# Designing a minibinder against a transcobalamin-like domain

The target is a transcobalamin-like C-terminal domain-containing protein from Paenibacillus.

Target sequence: MSIVGDDELGTILPPTTATVEEGDSALDVLKRITRQHKIQMEYRGAKAAGYVEGIANLYEMDRGAESGWMYRVNGKFPSESAGAYKLKPGDTVEWLYTLDMGKDLGASR

Starting binder sequence: SLSEKQQEVIAFLRFRYGPLFDYVLRVLNGEIVSVDDVVDDDDAEDAERLRRIYRRFYRKMKPHIMRLLRNA

All structures and binding outcomes here are computed predictions, with no affinity measurements behind them.

## Round 1: F12W and M61K

Problem: The starting binder is the first incumbent, or best design so far. Its F12, in helix 1, rests on target M70, T98 and M101, while its M61, in helix 3, grazes the target's E60 and M61. Explain whether the F12W/M61K variant gains or loses predicted affinity.

Solution: It gains predicted affinity and becomes the incumbent. W12 covers the same patch, while K61 lies against target Y51 and forms salt bridges with E53 and E60. Binder R16 adds hydrogen bonds to the backbone of target V52 and W69. Lysine plausibly suits these acidic neighbors, though neither substitution is tested alone.

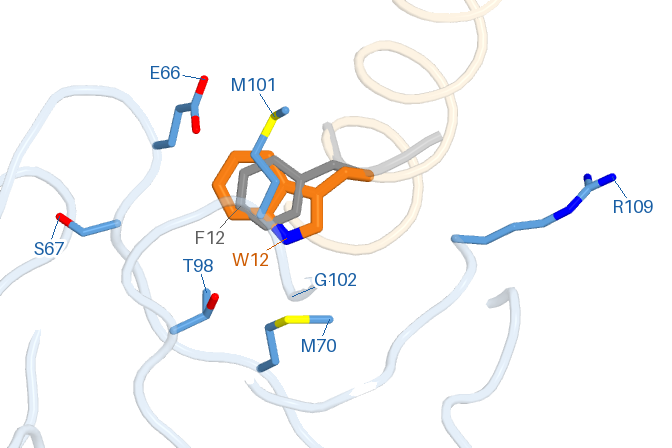
Close-up of F12W with target M70, T98 and M101, showing the old side chain in gray, the new one in orange and target residues in blue. In every panel, a dashed line is a polar contact in that particular model; some don't hold up in repeat predictions, and the text doesn't count them.

## Round 2: F57W

Problem: Binder F57, in helix 3, sits against target Y51. Claim: the F57W variant and the incumbent are predicted to bind about equally. True or false?

Solution: False; the variant is predicted to bind far worse and is dropped. It has no reliable modelled placement on the target. The larger indole may not fit beside Y51, but contacts cannot confirm this.

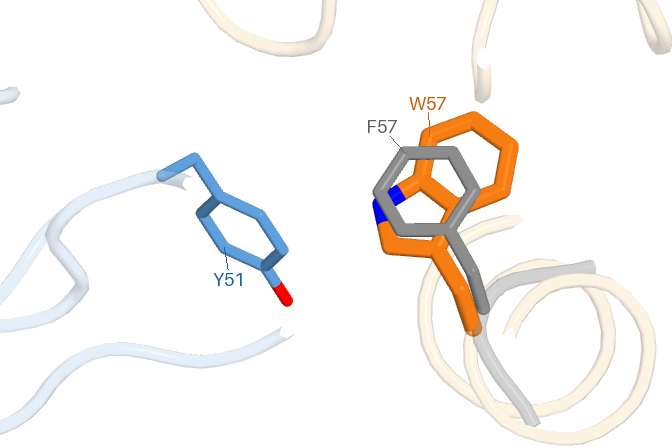
Close-up of F57W with target Y51.

## Round 3: F15Y

Problem: Binder F15, in helix 1, contacts target M70, Y71, F77, P78 and E80. What happens to predicted affinity when F15Y is introduced?

Solution: Predicted affinity holds steady, so the incumbent stays. Y15 hydrogen-bonds to the backbone of target Y71 but loses F77 and E80. The new bond may merely offset the lost packing.

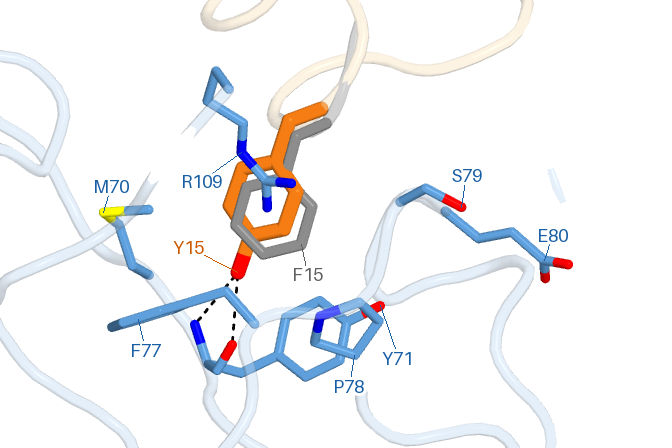
Close-up of F15Y with target M70, Y71, F77, P78 and E80.

## Round 4: E8H, V24T and H64Y

Problem: Binder E8, in helix 1, brushes target K103. V24, in helix 2, has no lasting target contact, and H64, in helix 3, rests on target M61 and A65. Characterise the predicted binding outcome of E8H, V24T and H64Y together.

Solution: Predicted binding improves, and all three substitutions carry forward. H8 contacts target M101 and S108 and hydrogen-bonds to the M101 backbone. Y64 keeps the old packing and bonds to the backbone of target A65, while T24 makes no lasting contact. Binder R16 loses its backbone bonds to V52 and W69, and K61 its bridge to E53. Rings that both pack and hydrogen-bond may outweigh these losses, although individual contributions are unresolved.

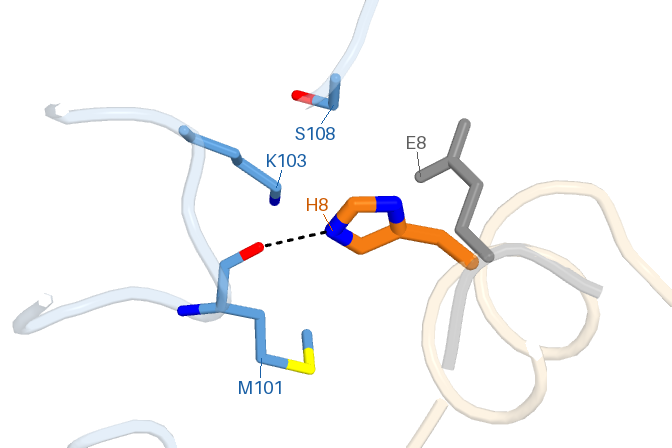
Close-up of E8H with target M101, K103 and S108.

## Round 5: D46E and F57V

Problem: In binder helix 3, D46 forms a salt bridge with target K47, and F57 meets target Y51. Explain whether the D46E/F57V variant gains or loses predicted affinity against the incumbent.

Solution: It loses much predicted affinity and is discarded. No dependable binding arrangement emerges. Together with round 2, this suggests that position 57 needs something close to phenylalanine in size, although the longer acid at 46 could also be responsible.

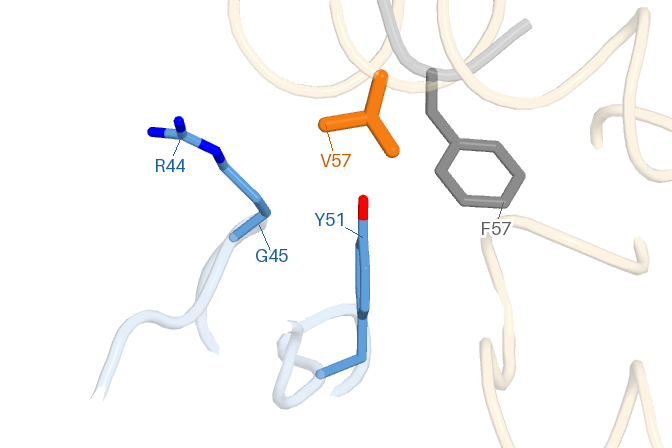
Close-up of F57V with target R44, G45 and Y51.

## Round 6: Y17V and G18Q

Problem: Binder Y17, ending helix 1, lies against target Y51 and hydrogen-bonds to E60. Binder G18, in the following loop, skims target S81. Claim: the Y17V/G18Q variant and the incumbent are predicted to bind about equally. True or false?

Solution: False; predicted binding is far worse, and the incumbent remains. The variant's position on the target is uncertain. Valine lacks tyrosine's ring and hydroxyl, and replacing glycine may strain the turn, so either substitution could be the cause.

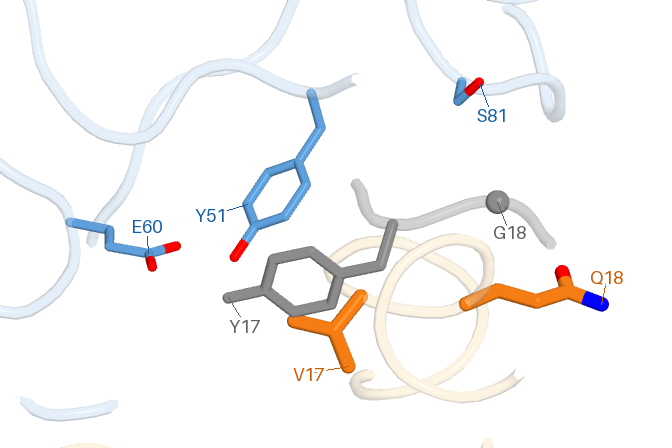
Close-up of Y17V and G18Q with target Y51, E60 and S81.

## Round 7: W12V

Problem: The incumbent's W12 spans target E66, S67, M70, T98 and M101. What happens to predicted affinity when W12V is introduced?

Solution: Predicted affinity is essentially level, and W12 stays. V12 retains only the methionines, and binder L13 now reaches target M101 as H8 stops packing there. Binder R16 loses packing against target E60, and K5 approaches the similarly charged target K103. Hydrophobic cover of the methionines seems to matter more than a large ring.

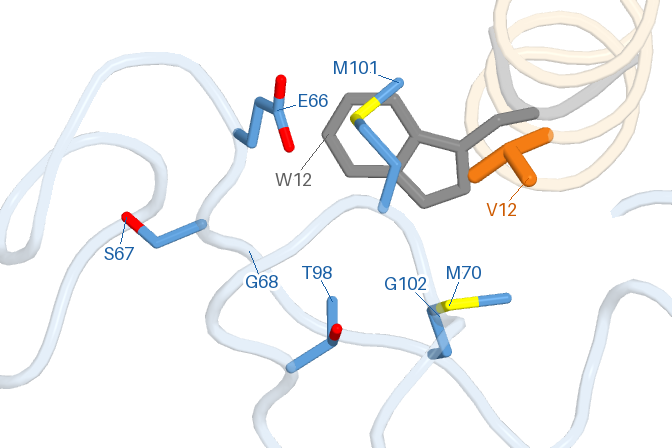
Close-up of W12V with target E66, S67, M70, T98 and M101.

## Round 8: F15H

Problem: Binder F15 currently nestles against target M70, Y71, F77 and P78. Characterise the predicted binding outcome of F15H.

Solution: Predicted binding improves, making this variant the incumbent. H15 still contacts target M70, Y71 and F77 and hydrogen-bonds to the backbone of Y71 and P78, although binder R16 loses packing against target E60. Tyrosine gained a backbone bond at the cost of F77. The compact imidazole probably does better because it satisfies the backbone while keeping that aromatic neighbor.

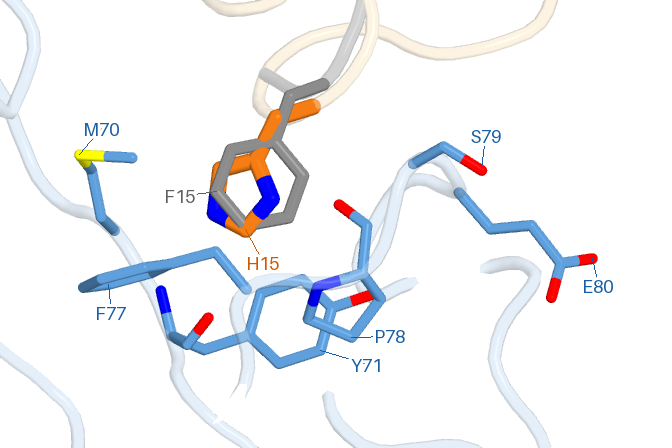
Close-up of F15H with target M70, Y71, F77 and P78.

## Round 9: A11Y, P19S and L50G

Problem: Binder A11, in helix 1, touches target R109. P19, in helix 2, rests on target A48 and A49, and L50, in helix 3, on target A46. Explain whether the A11Y/P19S/L50G variant gains or loses predicted affinity.

Solution: Neither; predicted affinity is conserved, and the incumbent stays. Y11 contacts target A107, S108 and R109 and bonds to the F77 backbone, while binder R14 reaches target S79. However, S19 only grazes target A48, and G50 loses contact. Gains along helix 1 may cancel the losses on the alanine-rich loop.

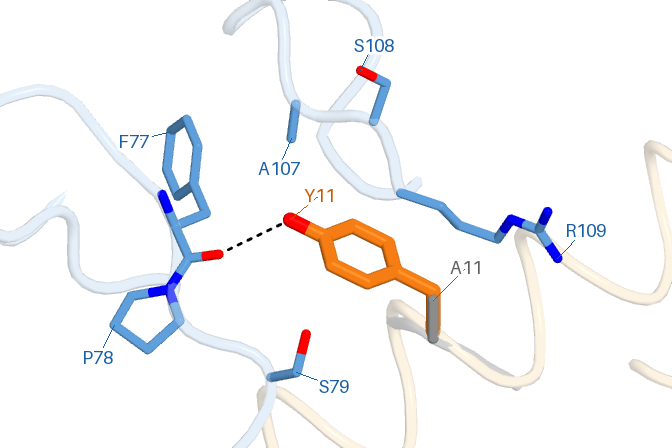
Close-up of A11Y with target F77, A107, S108 and R109.

## Round 10: H8Y, A11V and G18L

Problem: Binder H8 contacts target M101 and R109 and bonds to the M101 backbone. Binder A11 also meets R109, and G18 skims target S81. Claim: the H8Y/A11V/G18L variant and the incumbent are predicted to bind about equally. True or false?

Solution: False; the variant is expected to bind far worse and is set aside. Without a trustworthy complex, contacts offer no explanation. Position 11 accepted tyrosine in round 9, so bulk there is an unlikely cause. Losing G18 is a suspect shared with round 6, but H8Y may also contribute.

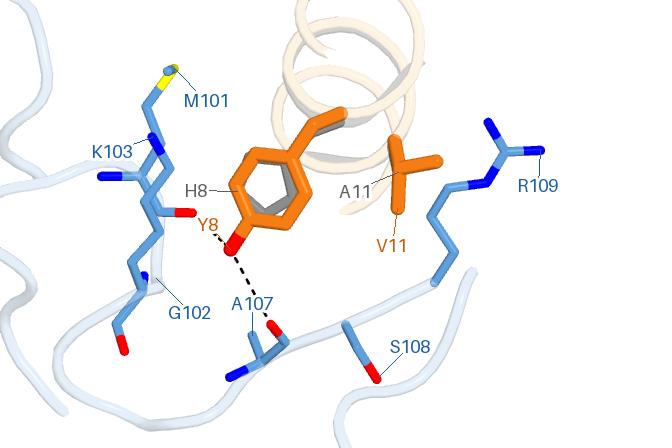
Close-up of H8Y and A11V with target M101, K103 and R109.

## Round 11: R16T, D46Q and L68W

Problem: Binder R16, in helix 1, forms a salt bridge with target E60, as binder D46 does with target K47. Binder L68, late in helix 3, touches target A65. What happens to predicted affinity when R16T, D46Q and L68W are introduced?

Solution: Predicted affinity falls sharply, and the incumbent remains. Both bridges vanish: T16 only brushes target Y51 and S81, and Q46 grazes K47. W68 contacts target M61, A65 and M101 and bonds to the A65 backbone, but binder W12 loses target E66, S67 and T98. The missing charge pairs are a likely cause, though the bulky W68 may also shift the binder.

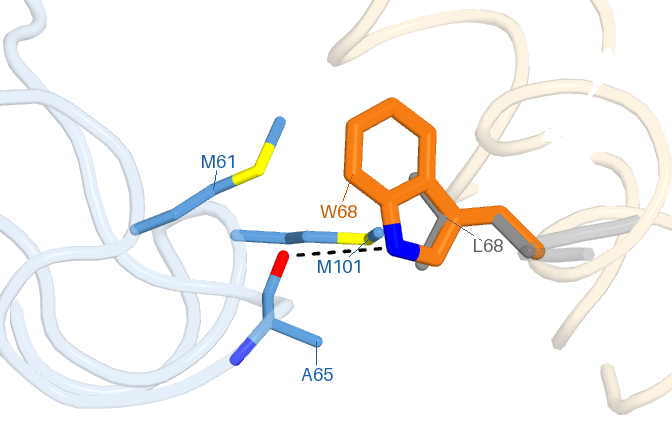
Close-up of L68W with target M61, A65 and M101.

## Round 12: I32V

Problem: Binder I32 sits in a loop with no persistent target contact. Characterise the predicted binding outcome of I32V.

Solution: Predicted binding is unchanged, so I32 stays. V32 also lies clear of the target, and binder A11 loses contact with target R109. Trimming a side chain outside the interface seems to cost little.

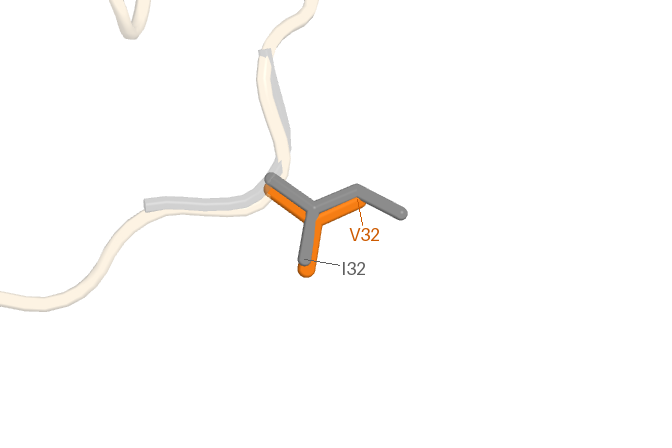
Close-up of I32V, with no target residue near enough to draw.

## Round 13: Y64E

Problem: Binder Y64 rests on target M61 and A65 and bonds to the A65 backbone. Explain whether the Y64E variant gains or loses predicted affinity against the incumbent.

Solution: It loses predicted affinity and is dropped. E64 keeps only target M61, while binder W12 loses target S67 and T98, and A11 loses R109. A carboxylate probably suits this nonpolar patch poorly and cannot replace tyrosine as a hydrogen-bond donor.

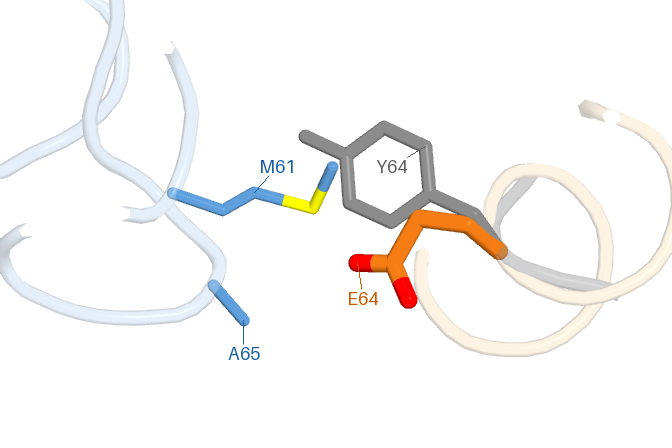
Close-up of Y64E with target M61 and A65.

## Round 14: Y54D and R67A

Problem: In binder helix 3, Y54 lightly touches target A49, and R67 grazes target A65. Claim: the Y54D/R67A variant and the incumbent are predicted to bind about equally. True or false?

Solution: False; predicted binding is far worse, and neither substitution is kept. Both new residues lose contact, binder I53 leaves target A46, and L68 leaves A65. Binder R16 regains packing on target E60, and K61 its bridge to E53. These modest changes hardly explain so large a drop; aspartate may unsettle helix 3 itself.

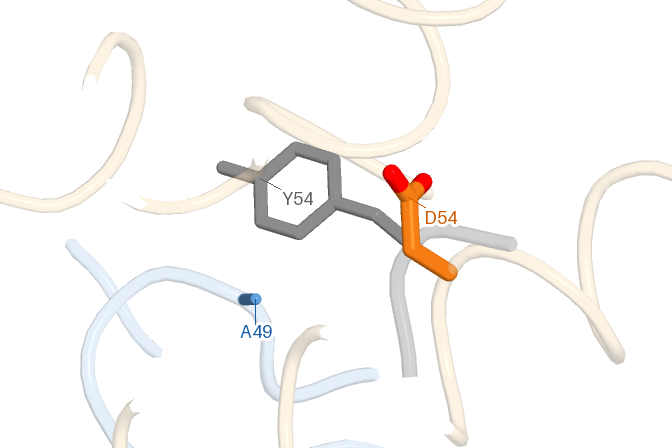
Close-up of Y54D with target A49.

## Round 15: W12E, P19Y and L68F

Problem: Binder W12 covers target E66, S67, M70, T98 and M101. Binder P19 rests on target A48 and A49, and L68 on A65. What happens to predicted affinity when W12E, P19Y and L68F are introduced?

Solution: Predicted affinity falls steeply, leaving the incumbent in place. E12 keeps only the methionines, Y19 grazes target A48, and F68 contacts A65 and E66. Binder R16 trades its bridge to target E60 for backbone bonds to E66 and S67, and binder D41 loses its bridge to K47. Since valine was tolerated at 12, charge against the methionines is a likelier problem than smaller size, though the other substitutions may share the blame.

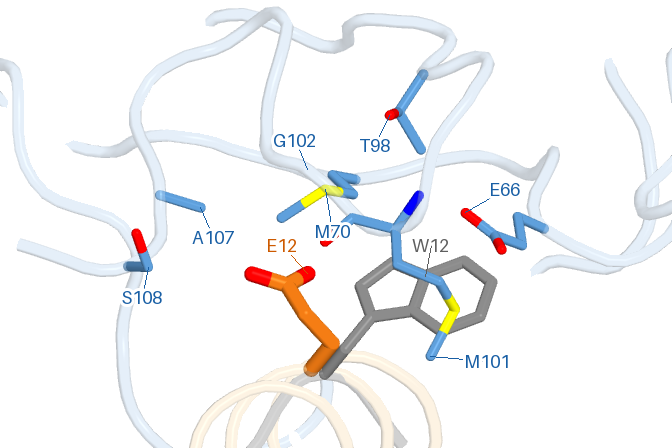
Close-up of W12E with target E66, M70, T98 and M101.

## Round 16: K60R

Problem: Binder K60, in helix 3, has no stable target contact. Characterise the predicted binding outcome of K60R.

Solution: Predicted binding is about the same, and K60 stays. R60 comes near the likewise positive target R44, but any repulsion appears too weak to matter.

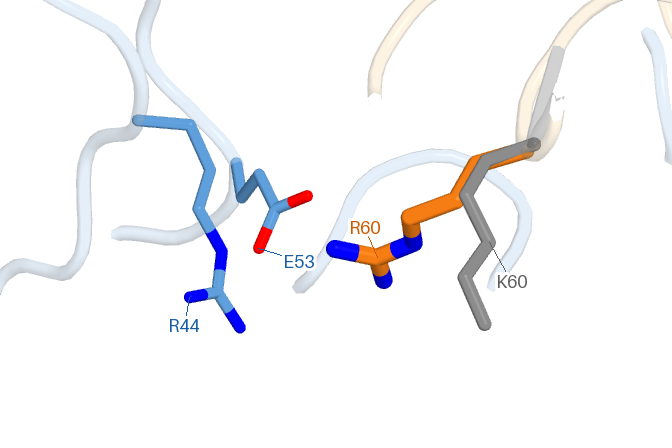
Close-up of K60R with target R44 and E53.

## Round 17: R56D

Problem: Binder R56, in helix 3, lies near the positive charge of target R44. Explain whether the R56D variant gains or loses predicted affinity against the incumbent.

Solution: Neither; predicted affinity is conserved, and R56 stays. D56 forms no lasting contact, and binder K60 now approaches R44. The short acid may simply be out of reach, with one like-charge pairing replacing another.

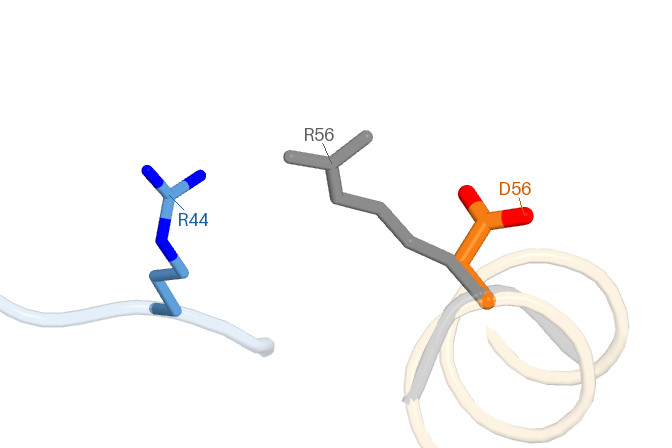
Close-up of R56D with target R44.

## What the predictions favor

The best design is the round 8 incumbent, carrying E8H, F12W, F15H, V24T, M61K and H64Y. Its modelled interface is confident, and it is predicted to bind far better than the start.

Final binder sequence: SLSEKQQHVIAWLRHRYGPLFDYTLRVLNGEIVSVDDVVDDDDAEDAERLRRIYRRFYRKKKPYIMRLLRNA

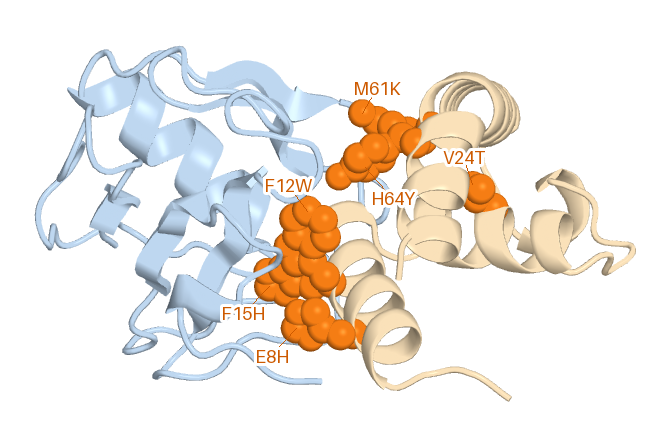
The final complex, with the target in pale blue, the binder in pale orange and side chains differing from the start as orange spheres.

The predictions favor rings that combine packing with hydrogen bonds to the target backbone. Binder H15, beside target Y71, F77 and P78, is the clearest case. Y64 at target M61 and A65 also outperforms glutamate, and H8 at target M101 fits the pattern without being tested alone. Binder position 12 suits a hydrophobic side chain, large or small, over target M70 and M101.

Around target Y51, the predictions favor keeping binder F57 and Y17, along with G18 in the adjoining turn. They also favor complementary charges: binder R16 and K61 facing target E60, and D41 and D46 facing target K47. Binder positions 32, 56 and 60 tolerate the substitutions tried, without benefit.

Tryptophan at binder position 57 and glutamate at 64 are the clearest things to avoid. Combined substitutions also caution against acids at 12 or 54, aromatic rings at 68, replacing G18 and removing the salt bridges.